Scientist: The target is an FeS cluster biogenesis domain-containing protein from Fictibacillus, possibly a single domain of it.

Target sequence: MNIKWSGKAREAVNEWLDKKDGVLKLKYDTEGCGCLVSGISALWLVPEPEENDVLAEGADPEIYYDKTTAVFFDENLLIDTNTSGSFVLKSESQILNSRMKLFSSAQ

Starting minibinder: GEIEKEIYKLIFFLIRLYREFESKKYEDDGSKILKKMMEKFIDMLKKGARDFEKIDFDKLPKFPKGTPLYRIQQIFIRIAKKIIELKEQQ

In silico complex, binder last:
């Protein structure tokens, strides 16, 4: 799976990551709403990759994803920003999340 | 082992996808074609069949991009192709 940052999104995420430790992980939540087709994507800063995590191609900064939920994403993804400064996850066919949140698991 | 565990998770997703799709009660001819192919693939998995060349994804309809049917079909194709790939590794 290939994931690109837009120039503005890369600047925003690098600013957010400054002096933080961990790796970025793209998650897809199918459990919160019980919906498979309408699951919620989000970016997480996690301490380390997990057992099923795979490094996405093309992303700098690097992004991991869980291979078992990769079927819910398209082959080529773009992370952009909207006018409010939130992230937008796009695929070739559609917008997957127009207000994608960025979380940190570190405290 | 790990391949079988991954296949099991994918089959679970496939069954959830089918149930979610069926619950929406689509009535158009394209959705009926998708339904039949999902059912055929699930039946092959239940019977332990491995002749996956009988599944021709190119016969699926071309739903408009950005529609729920388009997304359901793409998720099905990805799940099915990944299951086939993993079973060929066994």
């Amino acid at each position: 799976m290939n994931i690109k940052w837009s120039g503005k999104a890369r600047e925003a995420v690098n600013e957010w990551l400054d002096k933080k430790d961990g790796v970025l992980k793209l998650k897809y939540d199918t459990e919160g709403c019980g919906c498979l087709v309408s699951g919620i994507s989000a970016l997480w800063l996690v301490p380390e990759p997990e057992e099923n995590d795979v490094l996405a191609e093309g992303a700098d900064p690097e992004i991991y994803y869980d291979k078992t939920t990769a079927v819910f994403f398209d082959e080529n993804l773009l992370i952009d920003t909207n006018t409010s400064g939130s992230f937008v996850l796009k695929s070739e066919s559609q917008i997957l999340n127009s207000r994608m949140k960025l979380f940190s698991s570190a405290q | 082992g790990e391949i079988e565990k991954e296949i099991y998770k994918l089959i679970f997703f496939l069954i959830r996808l089918y149930r979610e799709f069926e619950s929406k009660k689509y009535e158009d001819d394209g959705s009926k074609i998708l339904k039949k192919m999902m059912e055929k693939f699930i039946d092959m998995l239940k019977k332990g069949a491995r002749d996956f060349e009988k599944i021709d994804f190119d016969k699926l309809p071309k739903f408009p991009k950005g529609t729920p049917l388009y997304r359901i079909q793409q998720i099905f194709i990805r799940i099915a192709k990944k299951i086939i790939e993993l079973k060929e590794q066994q």

All structures and outcomes here are predictions from modelled complexes, not measurements. How does the first step, F13V with R71Q, fare?

Colleague: It is far inferior by the score, so the starting design remains the parent. The binder's Phe13 rests against target Leu36 and Phe72, while its Arg71 hydrogen-bonds to target Tyr28 and the backbone of Val37 and Phe72. The variant cannot be placed reliably. Shorter side chains may miss those partners, but either substitution could be responsible.

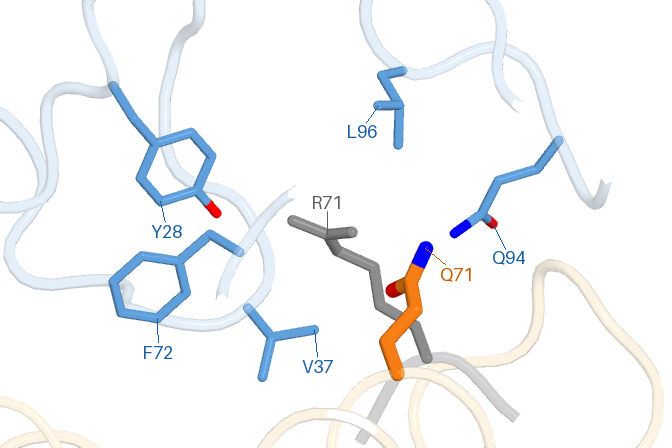
R71Q is overlaid on the parent's pose near target Tyr28, Val37 and Phe72, with the old side chain gray, the new one orange and target residues blue. Dashes in these pictures mark polar contacts in a single prediction; the discussion ignores those that don't recur across predictions.

Scientist: What about L10Y with Q74R?

Colleague: That pair is superior by the score and becomes the parent. Binder Leu10 only grazed target Thr68 and Val71; the larger tyrosine packs against both and hydrogen-bonds to the Lys67 backbone. Binder Gln74 had no stable partner, whereas the positive arginine forms a salt bridge with target Asp74. Either gain, or both, could explain the result.

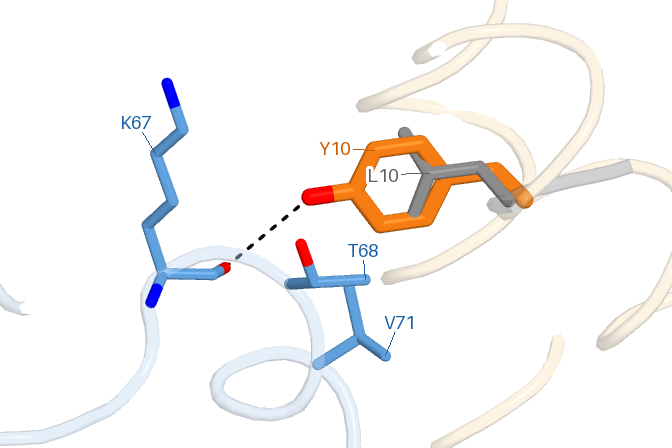
L10Y is shown beside target Lys67, Thr68 and Val71.

Scientist: How do L17A, Y70F and R78N do together?

Colleague: They are superior by the score, and all three carry forward. Binder Phe70, lacking tyrosine's hydroxyl, lies against target Gln94 as well as Ser93. Binder Asn78 keeps arginine's hydrogen bonds to the target backbone at Val71 and Phe73, but gives up Ala70 and Asp74. Binder Ala17, like the leucine, hardly reaches the target. Elsewhere, binder Ile75 gains target Val37 and binder Lys82 gains target Val71, though other packing is lost. A compact amide seems sufficient for that backbone, but no substitution can be credited alone.

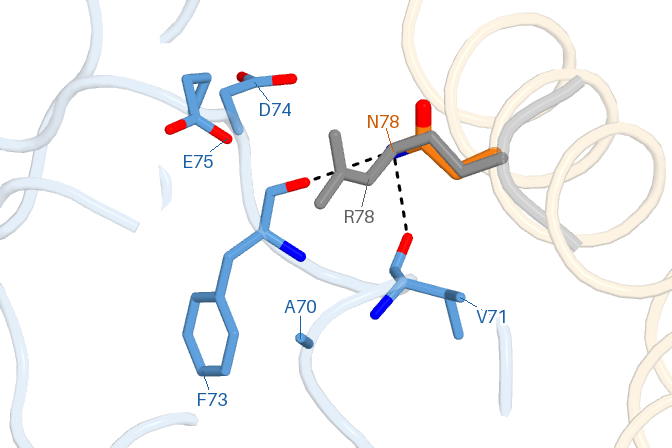
R78N is shown with target Ala70, Val71, Phe73 and Asp74.

Scientist: And Y10E with R71Y?

Colleague: By the score this is far inferior, and the parent stays. No dependable pose emerges. Glutamate puts a charge where the binder's Tyr10 ring covered target Thr68 and Val71, and tyrosine probably cannot reproduce binder Arg71's spread of hydrogen bonds.

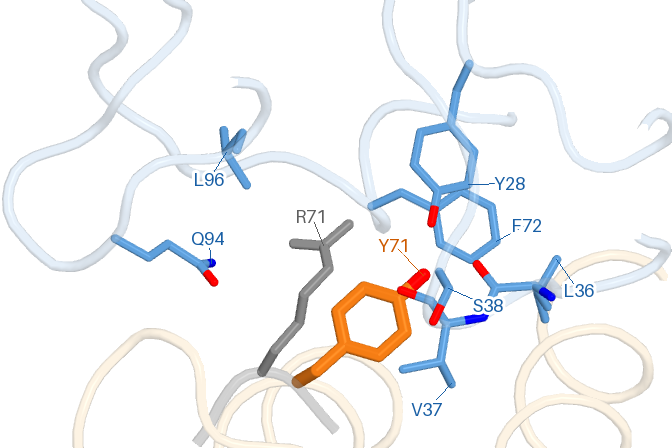
R71Y is overlaid on the parent's pose near target Tyr28, Val37 and Phe72.

Scientist: What happens with I72Q and F76L?

Colleague: The result is superior by the score and takes over as parent. Binder Gln72 retains isoleucine's packing against target Val37 and adds a hydrogen bond to Ser38. Binder Leu76 also reaches Val37, where phenylalanine had no lasting contact. Around them, binder Phe13 gains target Val71, binder Phe21 gains Val37, and binder Arg71 bonds to the target's Gly39 backbone, although binder Glu20 lets go of Val37. Enclosing that valine while satisfying the neighbouring serine may be the advantage.

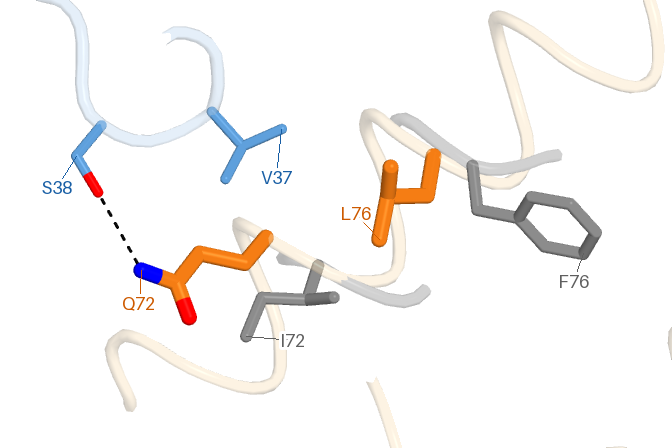
I72Q and F76L are shown around target Val37 and Ser38.

Scientist: Where do E20K and K24R lead?

Colleague: To a design far inferior by the score, so neither is kept. Binder Glu20 sat against target Cys35 and hydrogen-bonded to the Leu36 backbone; lysine merely leans on Leu36. Binder Arg24 bonds to the target's Gly34 backbone, which lysine only skimmed, but binder Gln72 loses target Ser38. This loop may need a hydrogen-bond acceptor, which lysine's side chain cannot supply.

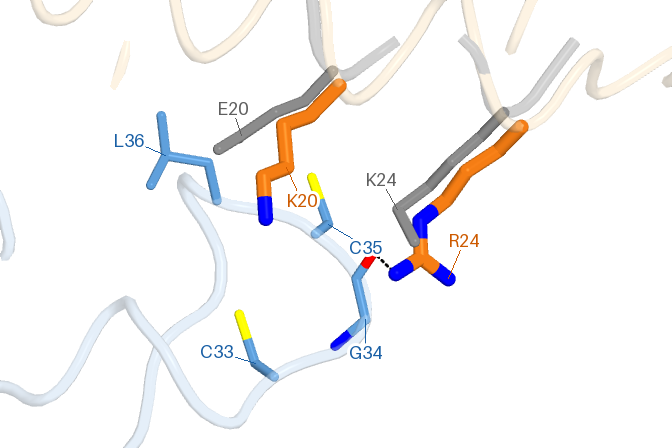
E20K and K24R are shown along target Cys33, Gly34, Cys35 and Leu36.

Scientist: What of Y10L, R71T and R74H?

Colleague: They are far inferior by the score and are dropped. The binder's placement becomes uncertain. In the parent, Tyr10 covers target Thr68 and Val71, Arg71 now reaches target Gly39 and Gln94, and Arg74 pairs with target Asp74. Every replacement is shorter, and mostly neutral histidine is probably a poor salt-bridge partner.

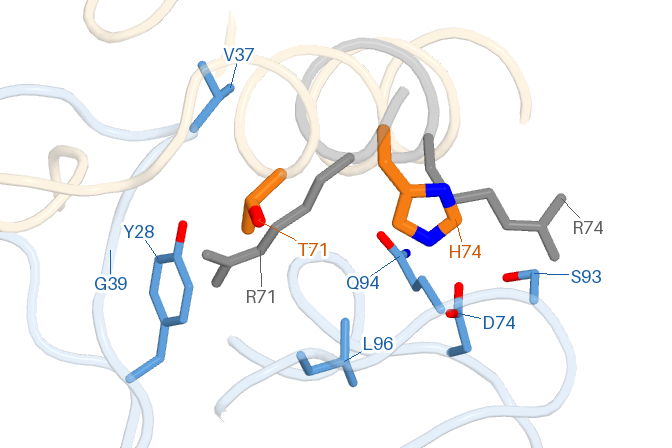
R71T and R74H are overlaid on the parent's pose near target Gly39, Asp74 and Gln94.

Scientist: Suppose the substitutions are R71D, I75N and N78M?

Colleague: That step is far inferior by the score, leaving the parent in place. Without a trustworthy pose, the reasons are conjecture. Aspartate reverses binder Arg71's charge, asparagine puts a polar group where binder Ile75 met target Val37 and Phe72, and methionine lacks the amide that binder Asn78 offered the target backbone.

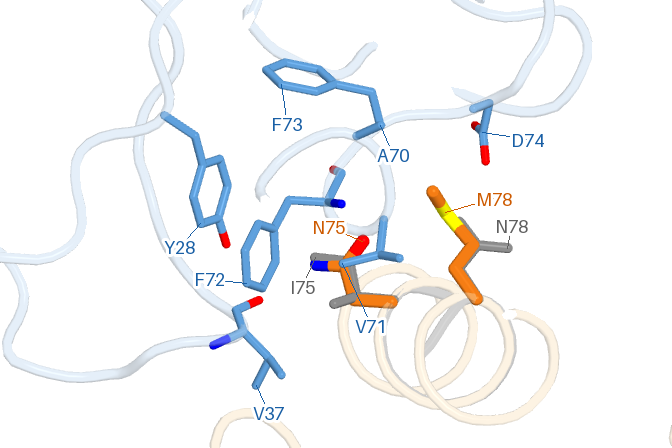
N78M and I75N are overlaid on the parent's pose near target Val37, Val71, Phe72 and Phe73.

Scientist: How about Y10H, K65H and Q72W?

Colleague: Far inferior by the score, and none is retained. Binder His10 preserves tyrosine's packing and bonds to the target's Thr68 backbone, while binder position 65 stays marginal beside target Ser93. Binder Trp72 still touches target Val37 but loses the Ser38 bond, and binder Arg71 loses target Gly39 and Gln94. The bulky ring may disturb the fit along that loop.

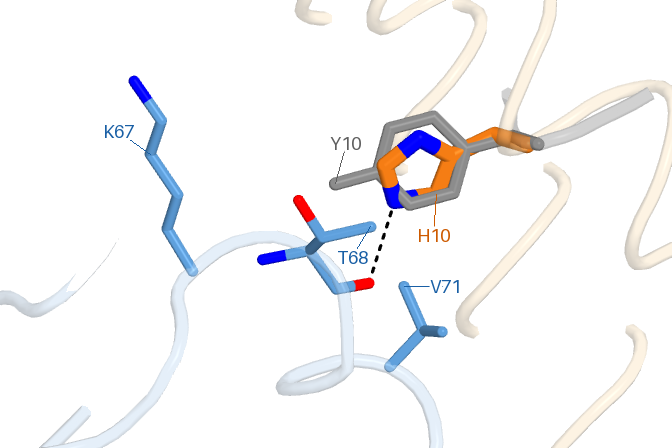
Y10H is shown beside target Lys67, Thr68 and Val71.

Scientist: What comes of Y10L, K24L and R74Q?

Colleague: The variant is far inferior by the score and is set aside. Binder Leu10 holds target Val71 but not Thr68, and binder Gln74 loses the salt bridge to target Asp74. Binder Phe13 also slips off target Thr68 and Val71. Since binder Lys24 had only faint contacts to lose, undoing the earlier gains at positions 10 and 74 is the likelier cause.

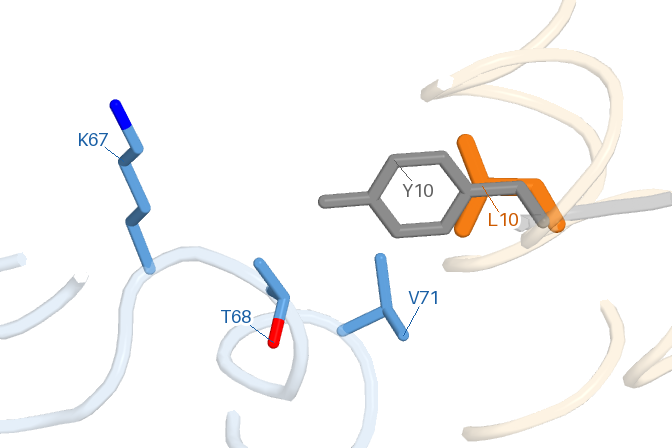
Y10L is shown with target Lys67, Thr68 and Val71.

Scientist: And E20S paired with Q72F?

Colleague: By the score it is far inferior, so the parent stands. Binder Ser20 appears too short to keep glutamate's bond to the target's Leu36 backbone, and only brushes Cys35. Binder Phe72 retains target Val37, but its ring cannot replace glutamine's bond to Ser38. Both substitutions remove polar links to the same loop, so their effects cannot be separated.

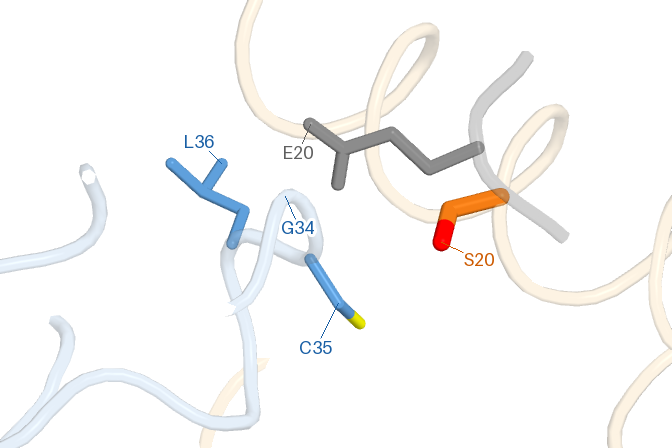
E20S is shown near target Gly34, Cys35 and Leu36.

Scientist: What if Q72F comes with F70S?

Colleague: This pair is also far inferior by the score and is discarded. Binder Ser70 gives up the ring's packing against target Ser93 and Gln94, and binder Phe72 again lacks the Ser38 bond. Binder Glu20 gains backbone bonds to target Val37 and Ser38, apparently without compensating. Every aromatic tried at binder position 72 accompanies the loss of binder Phe21's contact with Val37, which suggests crowding.

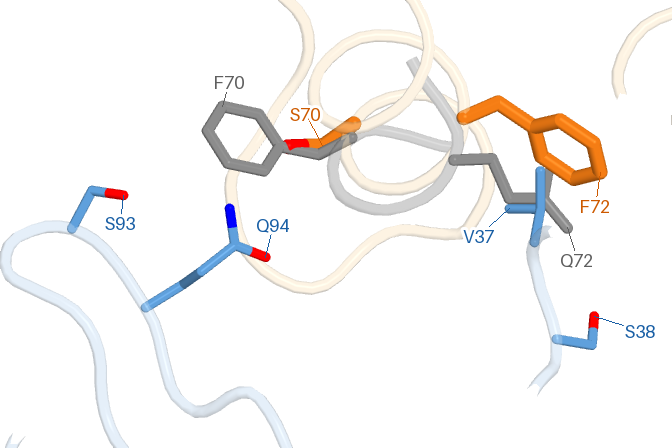
Q72F and F70S are shown with target Val37, Ser38, Ser93 and Gln94.

Scientist: How does R71K with N78E compare?

Colleague: It is far inferior by the score, and the parent is unchanged. No clear arrangement is predicted. Lysine keeps binder Arg71's charge but not its flat, branched hydrogen-bond donor. Glutamate cannot donate to the target backbone at Val71 and Phe73 as binder Asn78 can, and may be repelled by target Asp74.

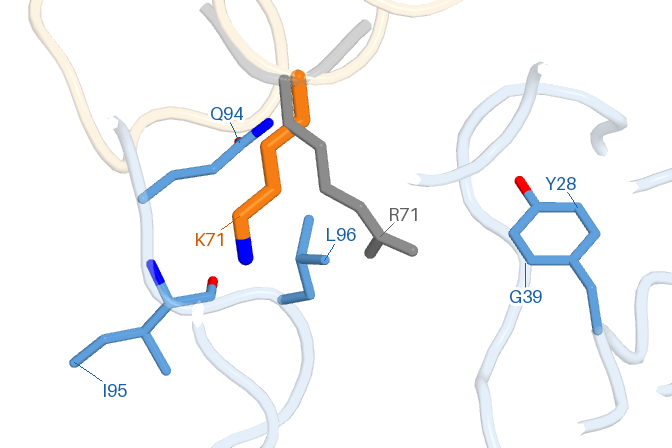
R71K is overlaid on the parent's pose near target Tyr28, Gly39 and Gln94.

Scientist: What do F13M and I75F give?

Colleague: A variant far inferior by the score, which goes no further. Its pose is unresolved. In the parent, Phe13 nestles among target Leu36, Thr68, Val71 and Phe72, and Ile75 meets target Val37 and Phe72. Both replacements are hydrophobic too, so shape probably matters at one position or both.

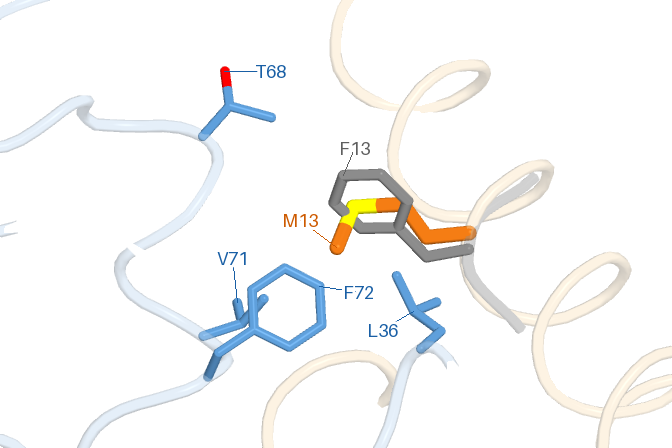
F13M is overlaid on the parent's pose among target Leu36, Thr68, Val71 and Phe72.

Scientist: And F70Q with N78W?

Colleague: Together they are far inferior by the score, and neither carries forward. The model finds no convincing placement. Glutamine removes the binder ring lying against target Ser93 and Gln94, while tryptophan may be too broad for the stretch of target backbone that binder Asn78 engages.

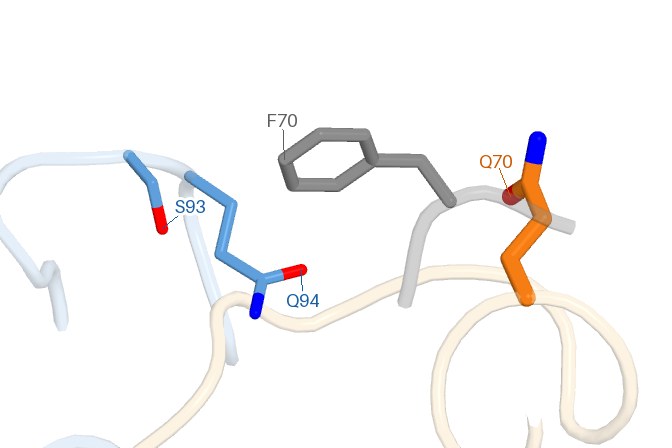
F70Q is overlaid on the parent's pose beside target Ser93 and Gln94.

Scientist: What is the outcome for K9T, Y10L and R16E?

Colleague: Far inferior by the score, so the parent remains. Binder Arg16 hydrogen-bonded to target Thr30 and lay against Leu36; glutamate loses the bond and scarcely reaches Leu36. Its charge may also sit badly near target Glu31. Binder Leu10 again loses target Thr68, while binder Thr9 surrenders only a glancing contact with that residue.

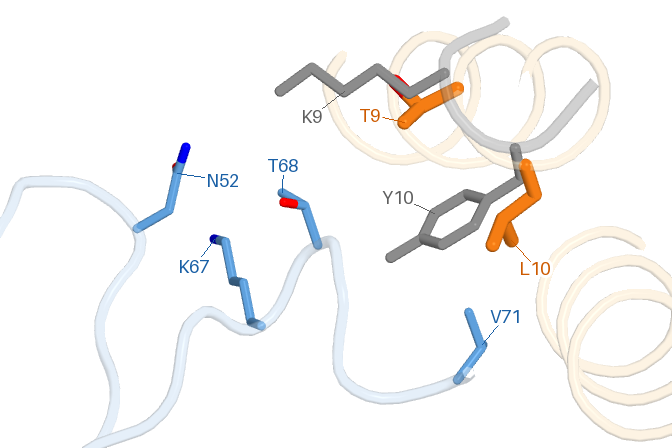
Y10L and K9T are shown near target Lys67, Thr68 and Val71.

Scientist: How about K9Q with K65Q?

Colleague: They are about level with the parent by the score, and the parent is kept. Binder Gln9 loses lysine's faint touch on target Thr68, and binder position 65 still only skims target Ser93. Binder Phe13 loses Thr68 too, at no evident cost. Both lysines appear peripheral.

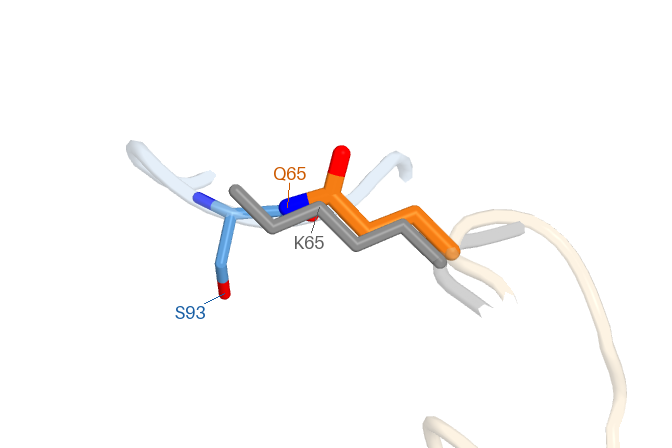
K65Q is shown beside target Ser93.

Scientist: Which design is best overall?

Colleague: The parent from the fifth step, carrying L10Y, L17A, Y70F, I72Q, Q74R, F76L and R78N. It is far superior to the start by the score, and its interface is predicted with confidence.

Final sequence: GEIEKEIYKYIFFLIRAYREFESKKYEDDGSKILKKMMEKFIDMLKKGARDFEKIDFDKLPKFPKGTPLFRQQRILINIAKKIIELKEQQ

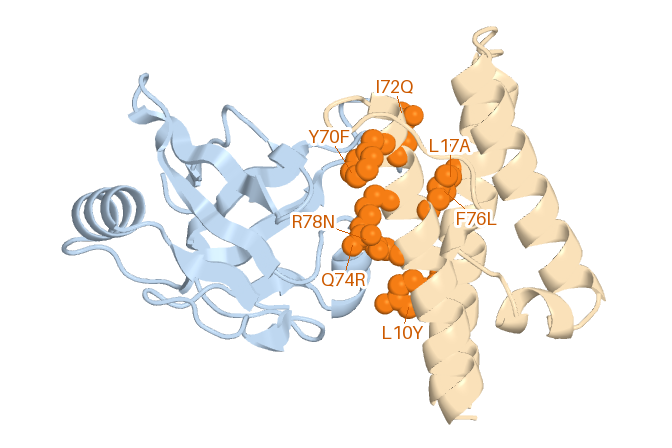
The whole final complex is shown with the target pale blue, the binder pale orange and side chains that differ from the start as orange spheres.

Scientist: So what does this target want from a binder?

Colleague: The predictions favor a fitted hydrophobic centre edged with polar contacts, built from the binder's first and fourth helices. Substitutions always came in groups, so individual preferences are inferences. In the centre, binder Tyr10, Phe13 and Ile79 cover the target helix bearing Thr68, Val71 and Phe72, while binder Phe21, Ile75 and Leu76 surround target Val37. Binder Phe70 adds a ring against target Ser93 and Gln94.

Along the target loop from Thr30 to Gly39, they favor hydrogen bonds from binder Arg16, Glu20, Arg71 and Gln72. Binder Arg74 supplies a positive charge for target Asp74, and binder Asn78 an amide for the nearby backbone.

They argue against replacing binder Arg71, since every variant without it lacks a reliable pose. They also disfavor aromatics at binder position 72, charge reversals at 16 and 20, losing the rings at 10, 13 and 70, and polar or bulkier replacements at 75. Binder positions 9 and 65 look more tolerant, at least of glutamine.